# Editing an antibody against a DUF7678 domain

Our target was a DUF7678 domain-containing protein: MKITIKKLGQYPWREGTVEGHHFQAAVYDEPSVYGINEGRISKLMVWDEAKRQGRRGYSRTTLMNYDRGWDIEPEARHKALIDELVSYLENLPPYEN

We started from this antibody Fv: VH: QVQLQQPGTDLVKPGASVKLSCKASGYTFTNYRMHWVKQRPGQGLEWIGNISPLLGRINQNEKFKNKATLTVDKSSSTAYMHLSSLTSEDSAVYYCAIRRNLPGYWGQGTTLTVSS VL: DIVMTQSQKFMSTSVGDRVSVTCKASQNINNALAWYQQKPGQSPKALIYSASTRVSGVPDRFTGSGSGTDFTLTISDVQSEDLTEYFCEQLSSAPYTFGGGTKLEIK

This is the structural model for those sequences.
């Protein structure tokens, strides 16, 4: 699974791609009760680029959204991808490292 | 809807081991940690620990470090707690539970009796 | 470990009364507190989380208040089905710990 990641502005924000899908995440150095699985990720959104929308207008397709609670759970076809991304983010070193 | 199914009773002999089960349904199993709680008659509730079904990571009360082992089987949406070297002090009701984004949902509990 | 103390083990009340169950934490837990109801032979049922947020479906007569170290569950207009046991739990840091419980009894 191919993941790209970089810091976004200031702690705890990161952004990147997972298998070509865009993501943005708030990944804290310490877990909390608000995180996914009471872990380090308090916010995660994964979405597609606007395929076929460049000439007709623009919209995004949200694959999942978590914001201190599940807002949009991933569909079954995306669940494995999202689970792998969550695992990857949980294993990141502390932000300043 | 949300269900945490636990066997109602289990009877075991001192010195034995037991594997308690908690089968989840009605929600996405890998989205929430599974918690385990012990309640002895006339005693309070004791948090044993929890496990992430996604990562397999365990947070555990040090008191239960050498007594309880937590596992999950994602394919069956089932959490397990293995209790070893059973004594009468292990006779209790054991609950599984999930929290956050679901209102503190608890299984009905398994009454474990350790008796010679 | 954070010790949670419910100083009254038993409280007597009557249907229609207002009663308050208290819970004290041994250190600051901000609002990381839940209240549970447990009827005999049943599993605990969550009533309040984050100290004051009522779980969906819990009657309005149950209210939670407090922050830091001192917390209160108030039951207004007590009903006969409310005459049972209540526990607090801190969710600030592991190991998560429970109060010893308070039984509401008919006076």
């Amino acid at each position: 699974m191919k993941i790209t990641i970089k810091k976004l502005g200031q702690y705890p924000w990161r952004e990147g791609t997972v298998e070509g899908h865009h993501f943005q995440a708030a990944v804290y150095d310490e877990p909390s009760v608000y995180g996914i699985n009471e872990g380090r990720i308090s916010k995660l959104m994964v979405w597609d680029e606007a395929k076929r929308q460049g000439r007709r207008g623009y919209s995004r397709t949200t694959l999942m959204n978590y914001d201190r609670g599940w807002d949009i759970e991933p569909e079954a076809r995306h669940k494995a991808l999202i689970d792998e991304l969550v695992s990857y983010l949980e294993n990141l070193p502390p932000y300043e490292n | 809807q949300v269900q945490l199914q636990q066997p109602g009773t289990d009877l075991v002999k001192p010195g034995a081991s037991v594997k308690l089960s908690c089968k989840a349904s009605g929600y996405t199993f890998t989205n929430y940690r599974m918690h385990w709680v012990k309640q002895r008659p006339g005693q309070g509730l004791e948090w044993i620990g929890n496990i992430s079904p996604l990562l397999g990571r365990i947070n555990q009360n040090e008191k239960f470090k050498n007594k309880a082992t937590l596992t999950v089987d994602k394919s069956s949406s089932t959490a397990y707690m293995h209790l070893s070297s059973l004594t009468s002090e292990d006779s209790a009701v054991y609950y599984c539970a999930i929290r956050r984004n679901l209102p503190g949902y608890w299984g009905q509990g398994t009454t474990l009796t350790v008796s010679s | 470990d954070i010790v949670m103390t419910q100083s009254q083990k038993f409280m007597s009340t009557s249907v229609g009364d207002r009663v308050s169950v208290t819970c004290k934490a041994s250190q600051n837990i901000n609002n990381a507190l839940a209240w549970y109801q447990q009827k005999p032979g049943q599993s605990p049922k969550a009533l309040i989380y984050s100290a004051s947020t009522r779980v969906s479906g819990v009657p309005d007569r149950f209210t939670g208040s407090g922050s830091g170290t001192d917390f209160t569950l108030t039951i207004s207009d007590v009903q006969s089905e409310d005459l049972t046991e209540y526990f607090c739990e801190q969710l600030s840091s592991a190991p998560y710990t429970f109060g010893g419980g308070t039984k509401l009894e008919i006076k």

The site spanned target loop residues V33, Y34, N37, E38, W70 and E73, and helical residues K79, D83, V86, S87, E90 and N91. At the outset, CDR-H1 met the loops and K79, while CDR-H2 lay along the helical surface.

Every structure and outcome here was computed, and none was measured. Numbering runs sequentially along each chain; antibody residues carry VH or VL, and all others belong to the target. In each round, a script edited the best design so far, which we will call the template.

## 1. Editing CDR-H3 and CDR-L3

For VH N101→D + VL S92→K, the model predicted improved binding. VH N101 had rested against G69, whereas the aspartate found no lasting partner, and the VH R33 backbone lost its hydrogen bond to N37. VL position 92 made no stable contact before or after. The contacts therefore did not explain the gain, but this variant became the template.

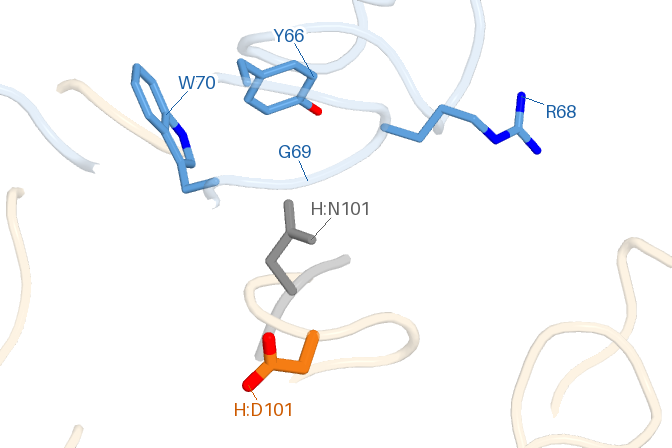
VH N101→D near Y66, R68, G69 and W70, with the old side chain gray, the new one orange and target residues blue. Here and below, any dashes link polar atoms that lie close in one sampled model; the text follows the consensus of the predictions, so the two can differ.

## 2. Two valines

The VH R33→V + VH L102→V variant was predicted to bind less avidly than the template. Valine at VH 33 still packed against N37 and E38, but could not supply arginine's hydrogen bond to the N37 backbone. At VH 102, the shorter side chain no longer reached Y34. Surrounding hydrogen bonds were reshuffled, apparently without making up the difference, and we kept the template.

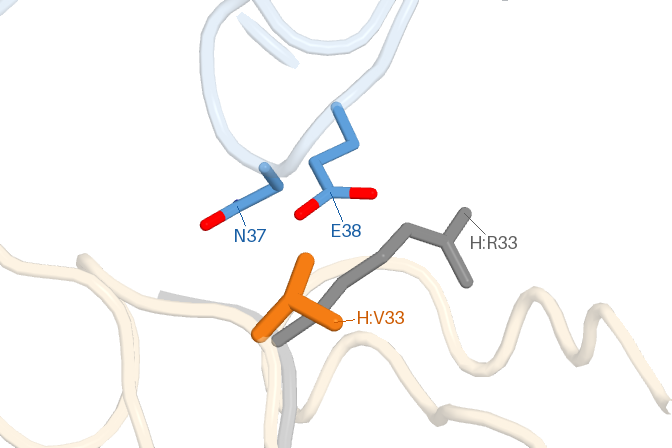
VH R33→V beside N37 and E38.

## 3. Aspartates, a serine and a valine

Grafting VH T28→S + VH R33→D + VH L102→V + VL N30→D onto the template greatly loosened its predicted grip. No reliable pose emerged, so we can only reason from the old contacts. VH T28 had hydrogen-bonded to E73 and leaned on K79, VH L102 had met Y34, and VL N30 had been free. Aspartate at VH 33 would put a negative charge beside E38, plausibly repelling it. The template stayed.

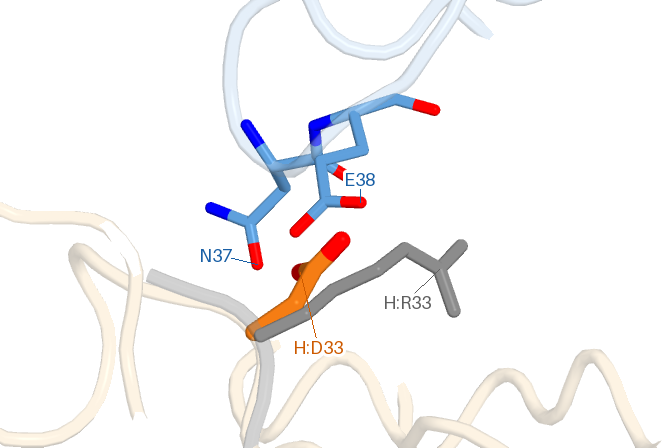
VH R33→D near N37 and E38, with the variant laid onto the template's pose.

## 4. CDR-H3 and the light chain

With VH D101→N + VH P103→V + VL A32→D + VL T53→N installed, the antibody was expected to be a superior binder. The restored VH N101 touched G69 again and hydrogen-bonded to the W70 backbone. VL D32 packed against Y34 and hydrogen-bonded to it, where alanine had made no lasting contact; a carboxylate is a natural partner for a tyrosine hydroxyl.

VH V103 and VL N53 stayed out of steady contact, while VH L102 added packing against V33 and the VH Y32 backbone bonded to N37. No edit could take sole credit, and all four went into the new template.

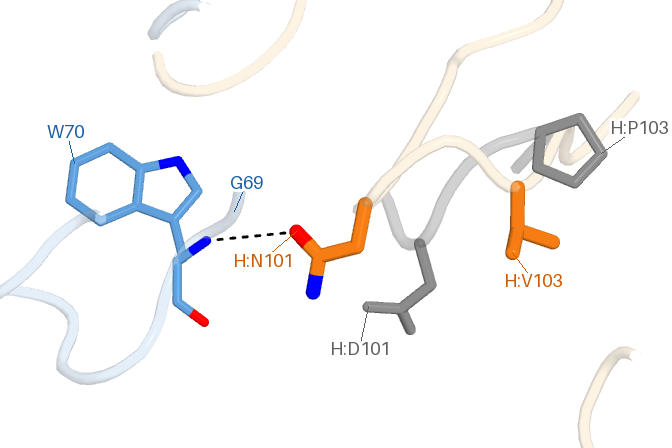
VH D101→N + VH P103→V, shown with G69 and W70.

## 5. Two leucines

Predicted binding after VH R33→L + VL D32→L was worse than the template's. Both leucines packed against the target, the VH one at N37 and E38, the VL one at V33 and Y34. Neither could keep its predecessor's hydrogen bond, to the N37 backbone and to Y34 respectively. Hydrophobic contact seemed a poor trade for polar pairing, even with new bonds elsewhere, and the edits were dropped.

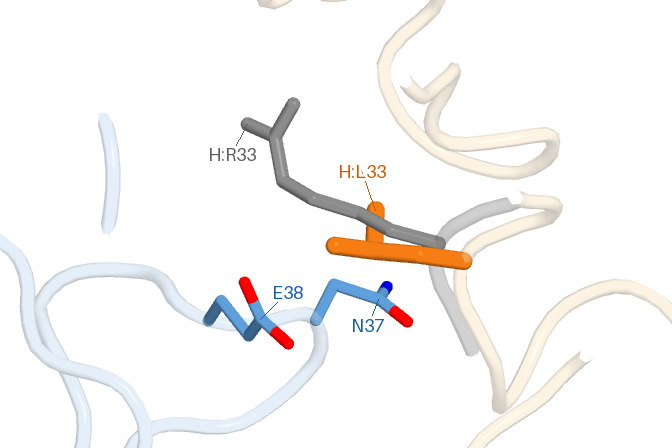
VH R33→L next to N37 and E38.

## 6. Editing CDR-H1 and CDR-H2

In the model, VH T30→Q + VH R33→L + VH H35→D + VH R57→S weakened binding sharply. The complex could not be placed with confidence. In the template, VH T30 had hydrogen-bonded to N37 and K79, VH R33 to N37, and VH H35 to E38, while VH R57 only grazed E90 and N91. Replacing histidine with an acid beside E38 may have compounded the loss of the VH 33 arginine. We kept the template.

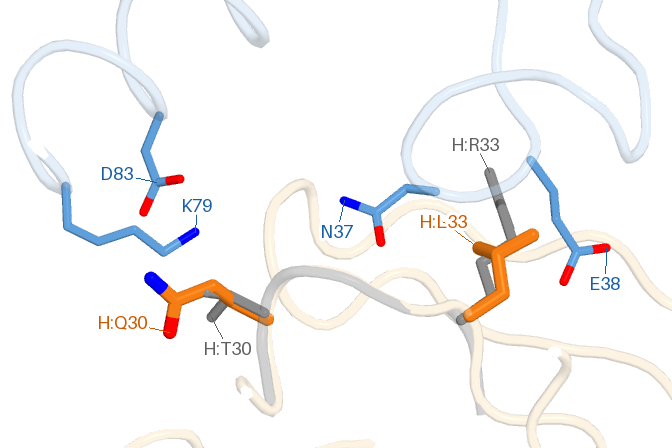
VH R33→L + VH T30→Q laid onto the template's pose, near N37, E38, K79 and D83.

## 7. Across the heavy-chain loops

The model's verdict on VH N31→F + VH Y32→Q + VH R57→Q + VH R99→Y was impaired binding. VH F31 packed against W70, P74 and I82 and bonded backbone to backbone with N37, but gave up asparagine's hydrogen bonds to E73 and K79. VH Q32 only brushed W70 and N37, which tyrosine had engaged, and VH Q57 had no lasting partner. VH Y99 forfeited arginine's salt bridge to E38. These polar losses probably outweighed the added packing, and the template stood.

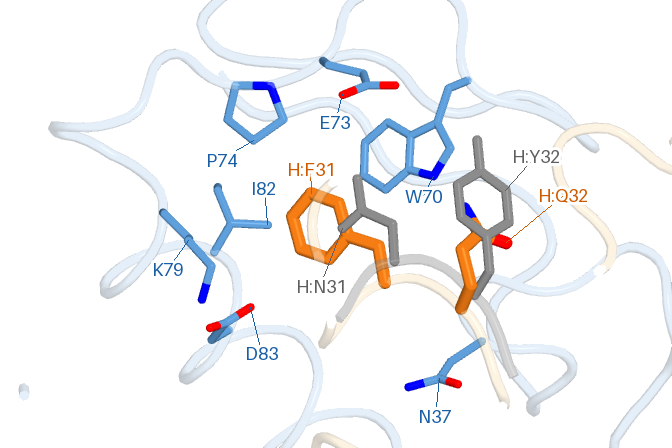
VH N31→F + VH Y32→Q among N37, W70, E73, P74, K79, I82 and D83.

## 8. VH positions 32, 33, 50 and 102

The VH Y32→I + VH R33→Y + VH N50→Q + VH L102→N variant was expected to bind far less avidly than the template. It yielded no trustworthy pose. VH N50 had been marginal at E38, but the other edits removed the ring against W70, the arginine at N37, and the leucine against V33 and Y34. Disturbing so much of the loop-facing surface may have been too much, and nothing was carried forward.

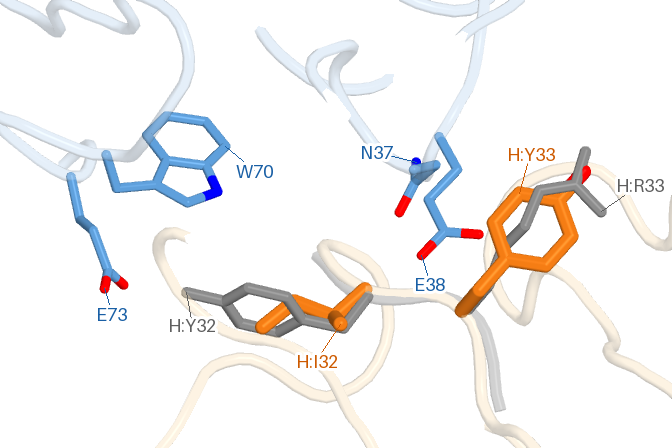
VH R33→Y + VH Y32→I near N37, E38, W70 and E73.

## 9. A tyrosine and three reversions

Grafting VH R33→Y + VH V103→P + VL N53→T + VL K92→S onto the template severely loosened its modelled grip. Again the pose was unresolved. Only VH R33 had been in steady contact, which made the bulky, uncharged tyrosine beside N37 and E38 the natural suspect. However, the other edits undid parts of earlier predicted gains and could also have mattered. The template remained.

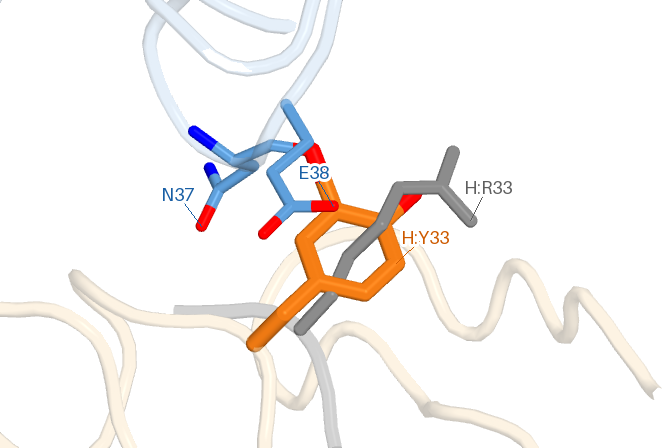
VH R33→Y alongside N37 and E38.

## 10. A histidine and a tryptophan

With VH L54→H + VH R99→W installed, the antibody was predicted to be a markedly inferior binder. VH H54 kept leucine's packing against D83 and V86, reached S87, and hydrogen-bonded to the D83 backbone. VH W99, though, scarcely met E38, and the salt bridge was gone. As in round 7, losing that charge pair looked costly, although burying a polar histidine might also have hurt. Both edits were discarded.

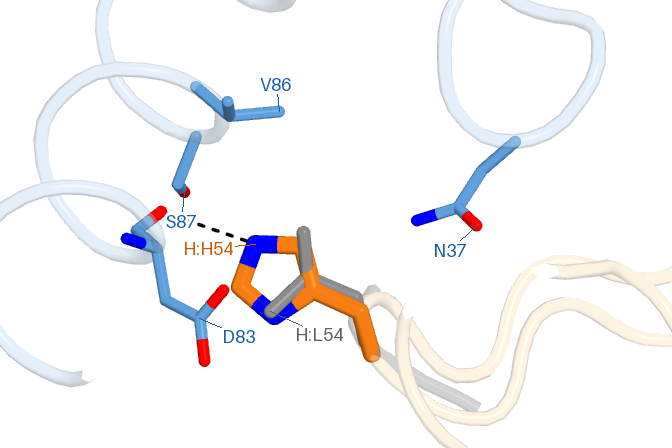
VH L54→H with N37, D83, V86 and S87.

## 11. Adjusting aromatic content

Computed binding after VH L55→Y + VL Y96→F was worse than the template's. The edited positions kept their partners: S87 and E90 for VH 55, and V33 for VL 96. Elsewhere, VH L54 lost V86 and the VH Y32 backbone lost its bond to N37. Perhaps the larger ring at VH 55 nudged its neighbours out of place. We stayed with the template.

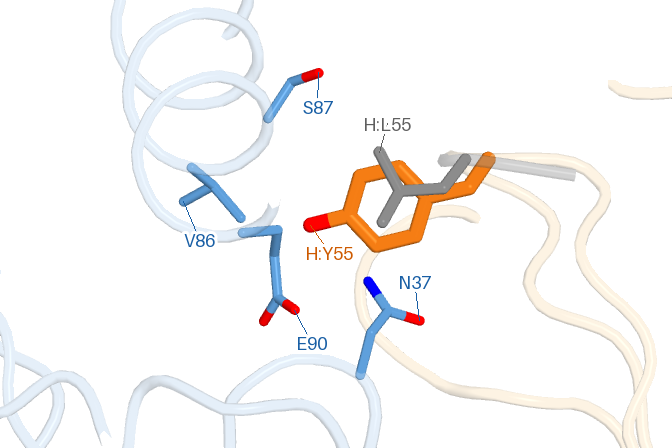
VH L55→Y near N37, V86, S87 and E90.

## 12. CDR-H1 and CDR-L3

VH N31→F + VH Y32→N + VH R33→N + VL L91→K weakened predicted binding. VH F31 again exchanged hydrogen bonds to E73 and K79 for packing against W70, P74 and I82. Both new asparagines preserved bonds to N37, but VH N32 lost W70 and VH N33 lost E38. VL K91 hardly reached V33, a hydrophobic partner better suited to leucine. A new salt bridge from VH R100 to E73 apparently did not compensate, and the template stood.

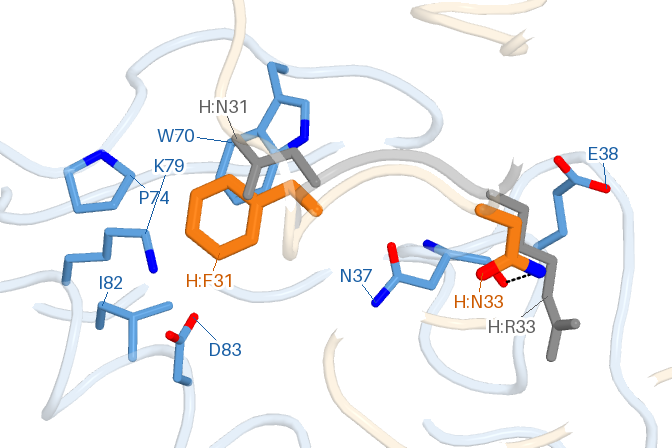
VH N31→F + VH R33→N amid N37, E38, W70, P74, K79, I82 and D83.

## 13. VH position 101

For VH N101→D alone, the model predicted essentially unaltered binding. Asparagine's packing against G69 and hydrogen bond to the W70 backbone gave way to glancing contact with R68, G69 and W70. Those interactions thus seemed dispensable, hinting that the companion edits had mattered more in rounds 1 and 4. The template kept its asparagine.

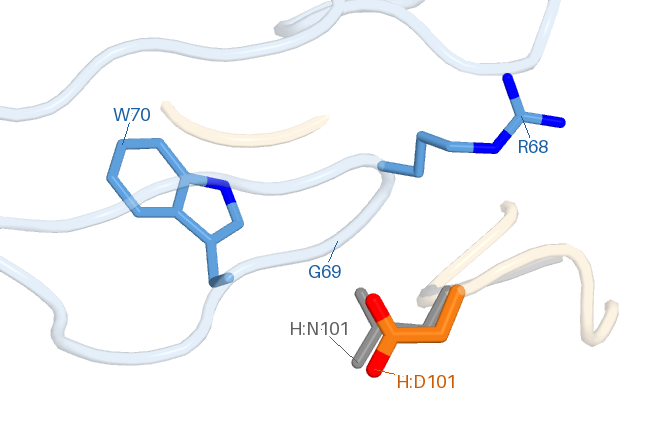
VH N101→D beside R68, G69 and W70.

## 14. Four ring-bearing side chains

The VH S52→P + VH L55→F + VH R99→H + VL Y96→F variant was likely, by prediction, to bind less avidly than the template. VH P52 lost serine's faint contact with N37, and VH H99 offered E38 a hydrogen bond in place of a salt bridge. VH F55 shifted from E90 toward V86, which VH L54 lost, echoing round 11. VL F96 still met V33, but CDR-H1 shed bonds to N37 and E73. Crowding and weaker charge pairing were both plausible causes, and the edits were dropped.

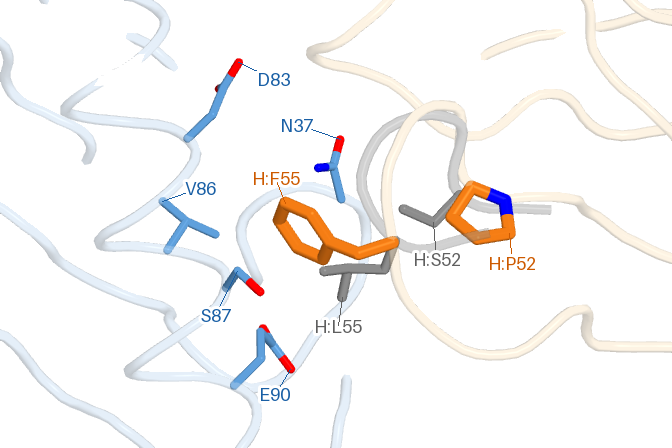
VH L55→F + VH S52→P near N37, D83, V86, S87 and E90.

## 15. VH position 57

Grafting VH R57→K onto the template left its predicted grip about the same. Arginine had only skimmed E90 and N91, and lysine skimmed just N91. This lightly engaged position appeared to tolerate either positive side chain, and we retained arginine.

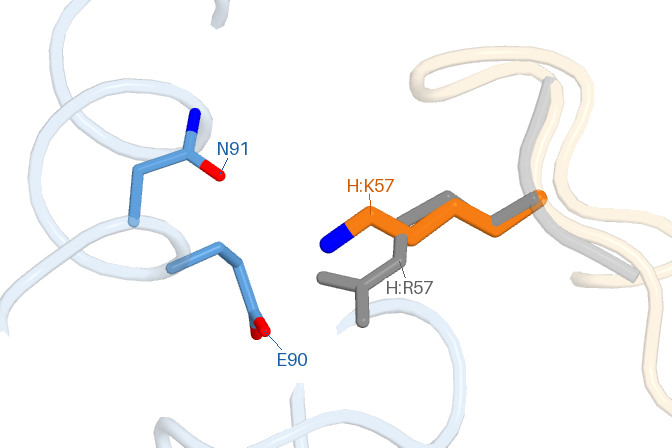
VH R57→K next to E90 and N91.

## 16. VH position 104

With VH G104→L installed, the antibody was expected to be a superior binder. Neither glycine nor leucine made steady contact with the target. Instead, VH R99 gained packing against V33 and E38, while VH N101 let go of G69 and W70. Leucine restricts a backbone more than glycine does, so it may have settled CDR-H3 into a more favorable shape. The edit was kept.

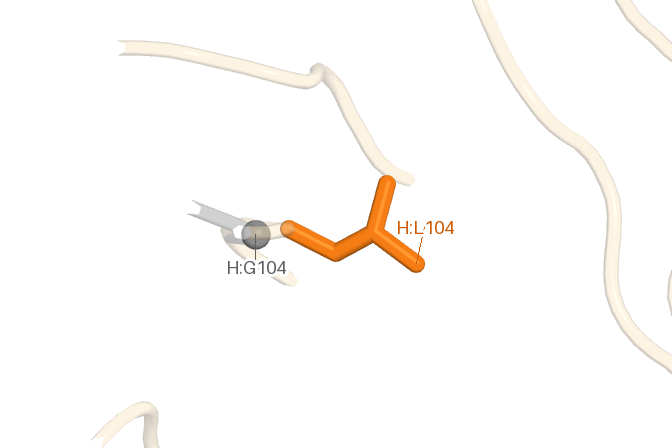
Close-up of VH G104→L, with no target residue near enough to be drawn.

## What the target wants

Round 16 gave the best design overall, confidently modelled and predicted to bind far better than the start. It carried VH P103→V + VH G104→L + VL A32→D + VL T53→N + VL S92→K.

Its sequence was: VH: QVQLQQPGTDLVKPGASVKLSCKASGYTFTNYRMHWVKQRPGQGLEWIGNISPLLGRINQNEKFKNKATLTVDKSSSTAYMHLSSLTSEDSAVYYCAIRRNLVLYWGQGTTLTVSS VL: DIVMTQSQKFMSTSVGDRVSVTCKASQNINNDLAWYQQKPGQSPKALIYSASNRVSGVPDRFTGSGSGTDFTLTISDVQSEDLTEYFCEQLKSAPYTFGGGTKLEIK

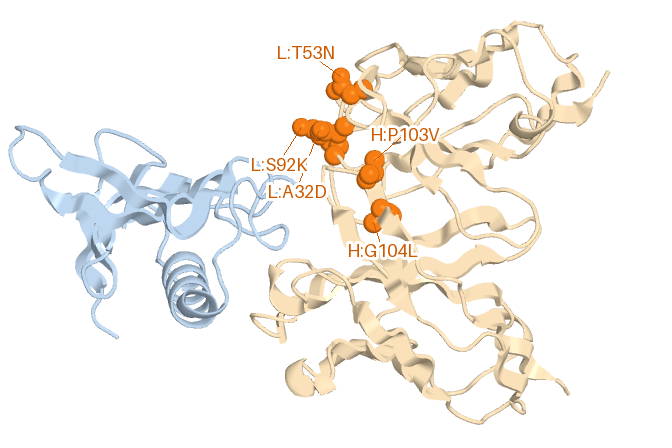
The final complex, with the target pale blue, the antibody pale orange and side chains that differ from the start as orange spheres.

The predictions favored a polar core around N37 and E38: arginine at VH 33 bonding to the N37 backbone, histidine at VH 35 bonding to E38, and arginine at VH 99 forming a salt bridge with it. Beside that core, they favored small hydrogen-bonding residues, VH T28, T30 and N31, facing E73 and K79, with the VH Y32 ring against W70.

On the helical surface, the preferred design used leucines at VH 54 and 55, with VH R57 reaching E90 and N91. Around V33 and Y34, it used hydrophobic VH L102, VL L91 and VL Y96, plus VL D32 as a polar partner for Y34. VH 101 was tolerant, and leucine at VH 104 was predicted to help without touching the target.

The predictions argued against replacing VH R33 or VH R99, putting acids beside E38, placing aromatics at VH 31 or 55, and shortening VH L102. Each came bundled with other edits, so these warnings remain inferences. Their common lesson was to preserve the polar pairings, because extra packing never rescued a variant that gave them up at the core.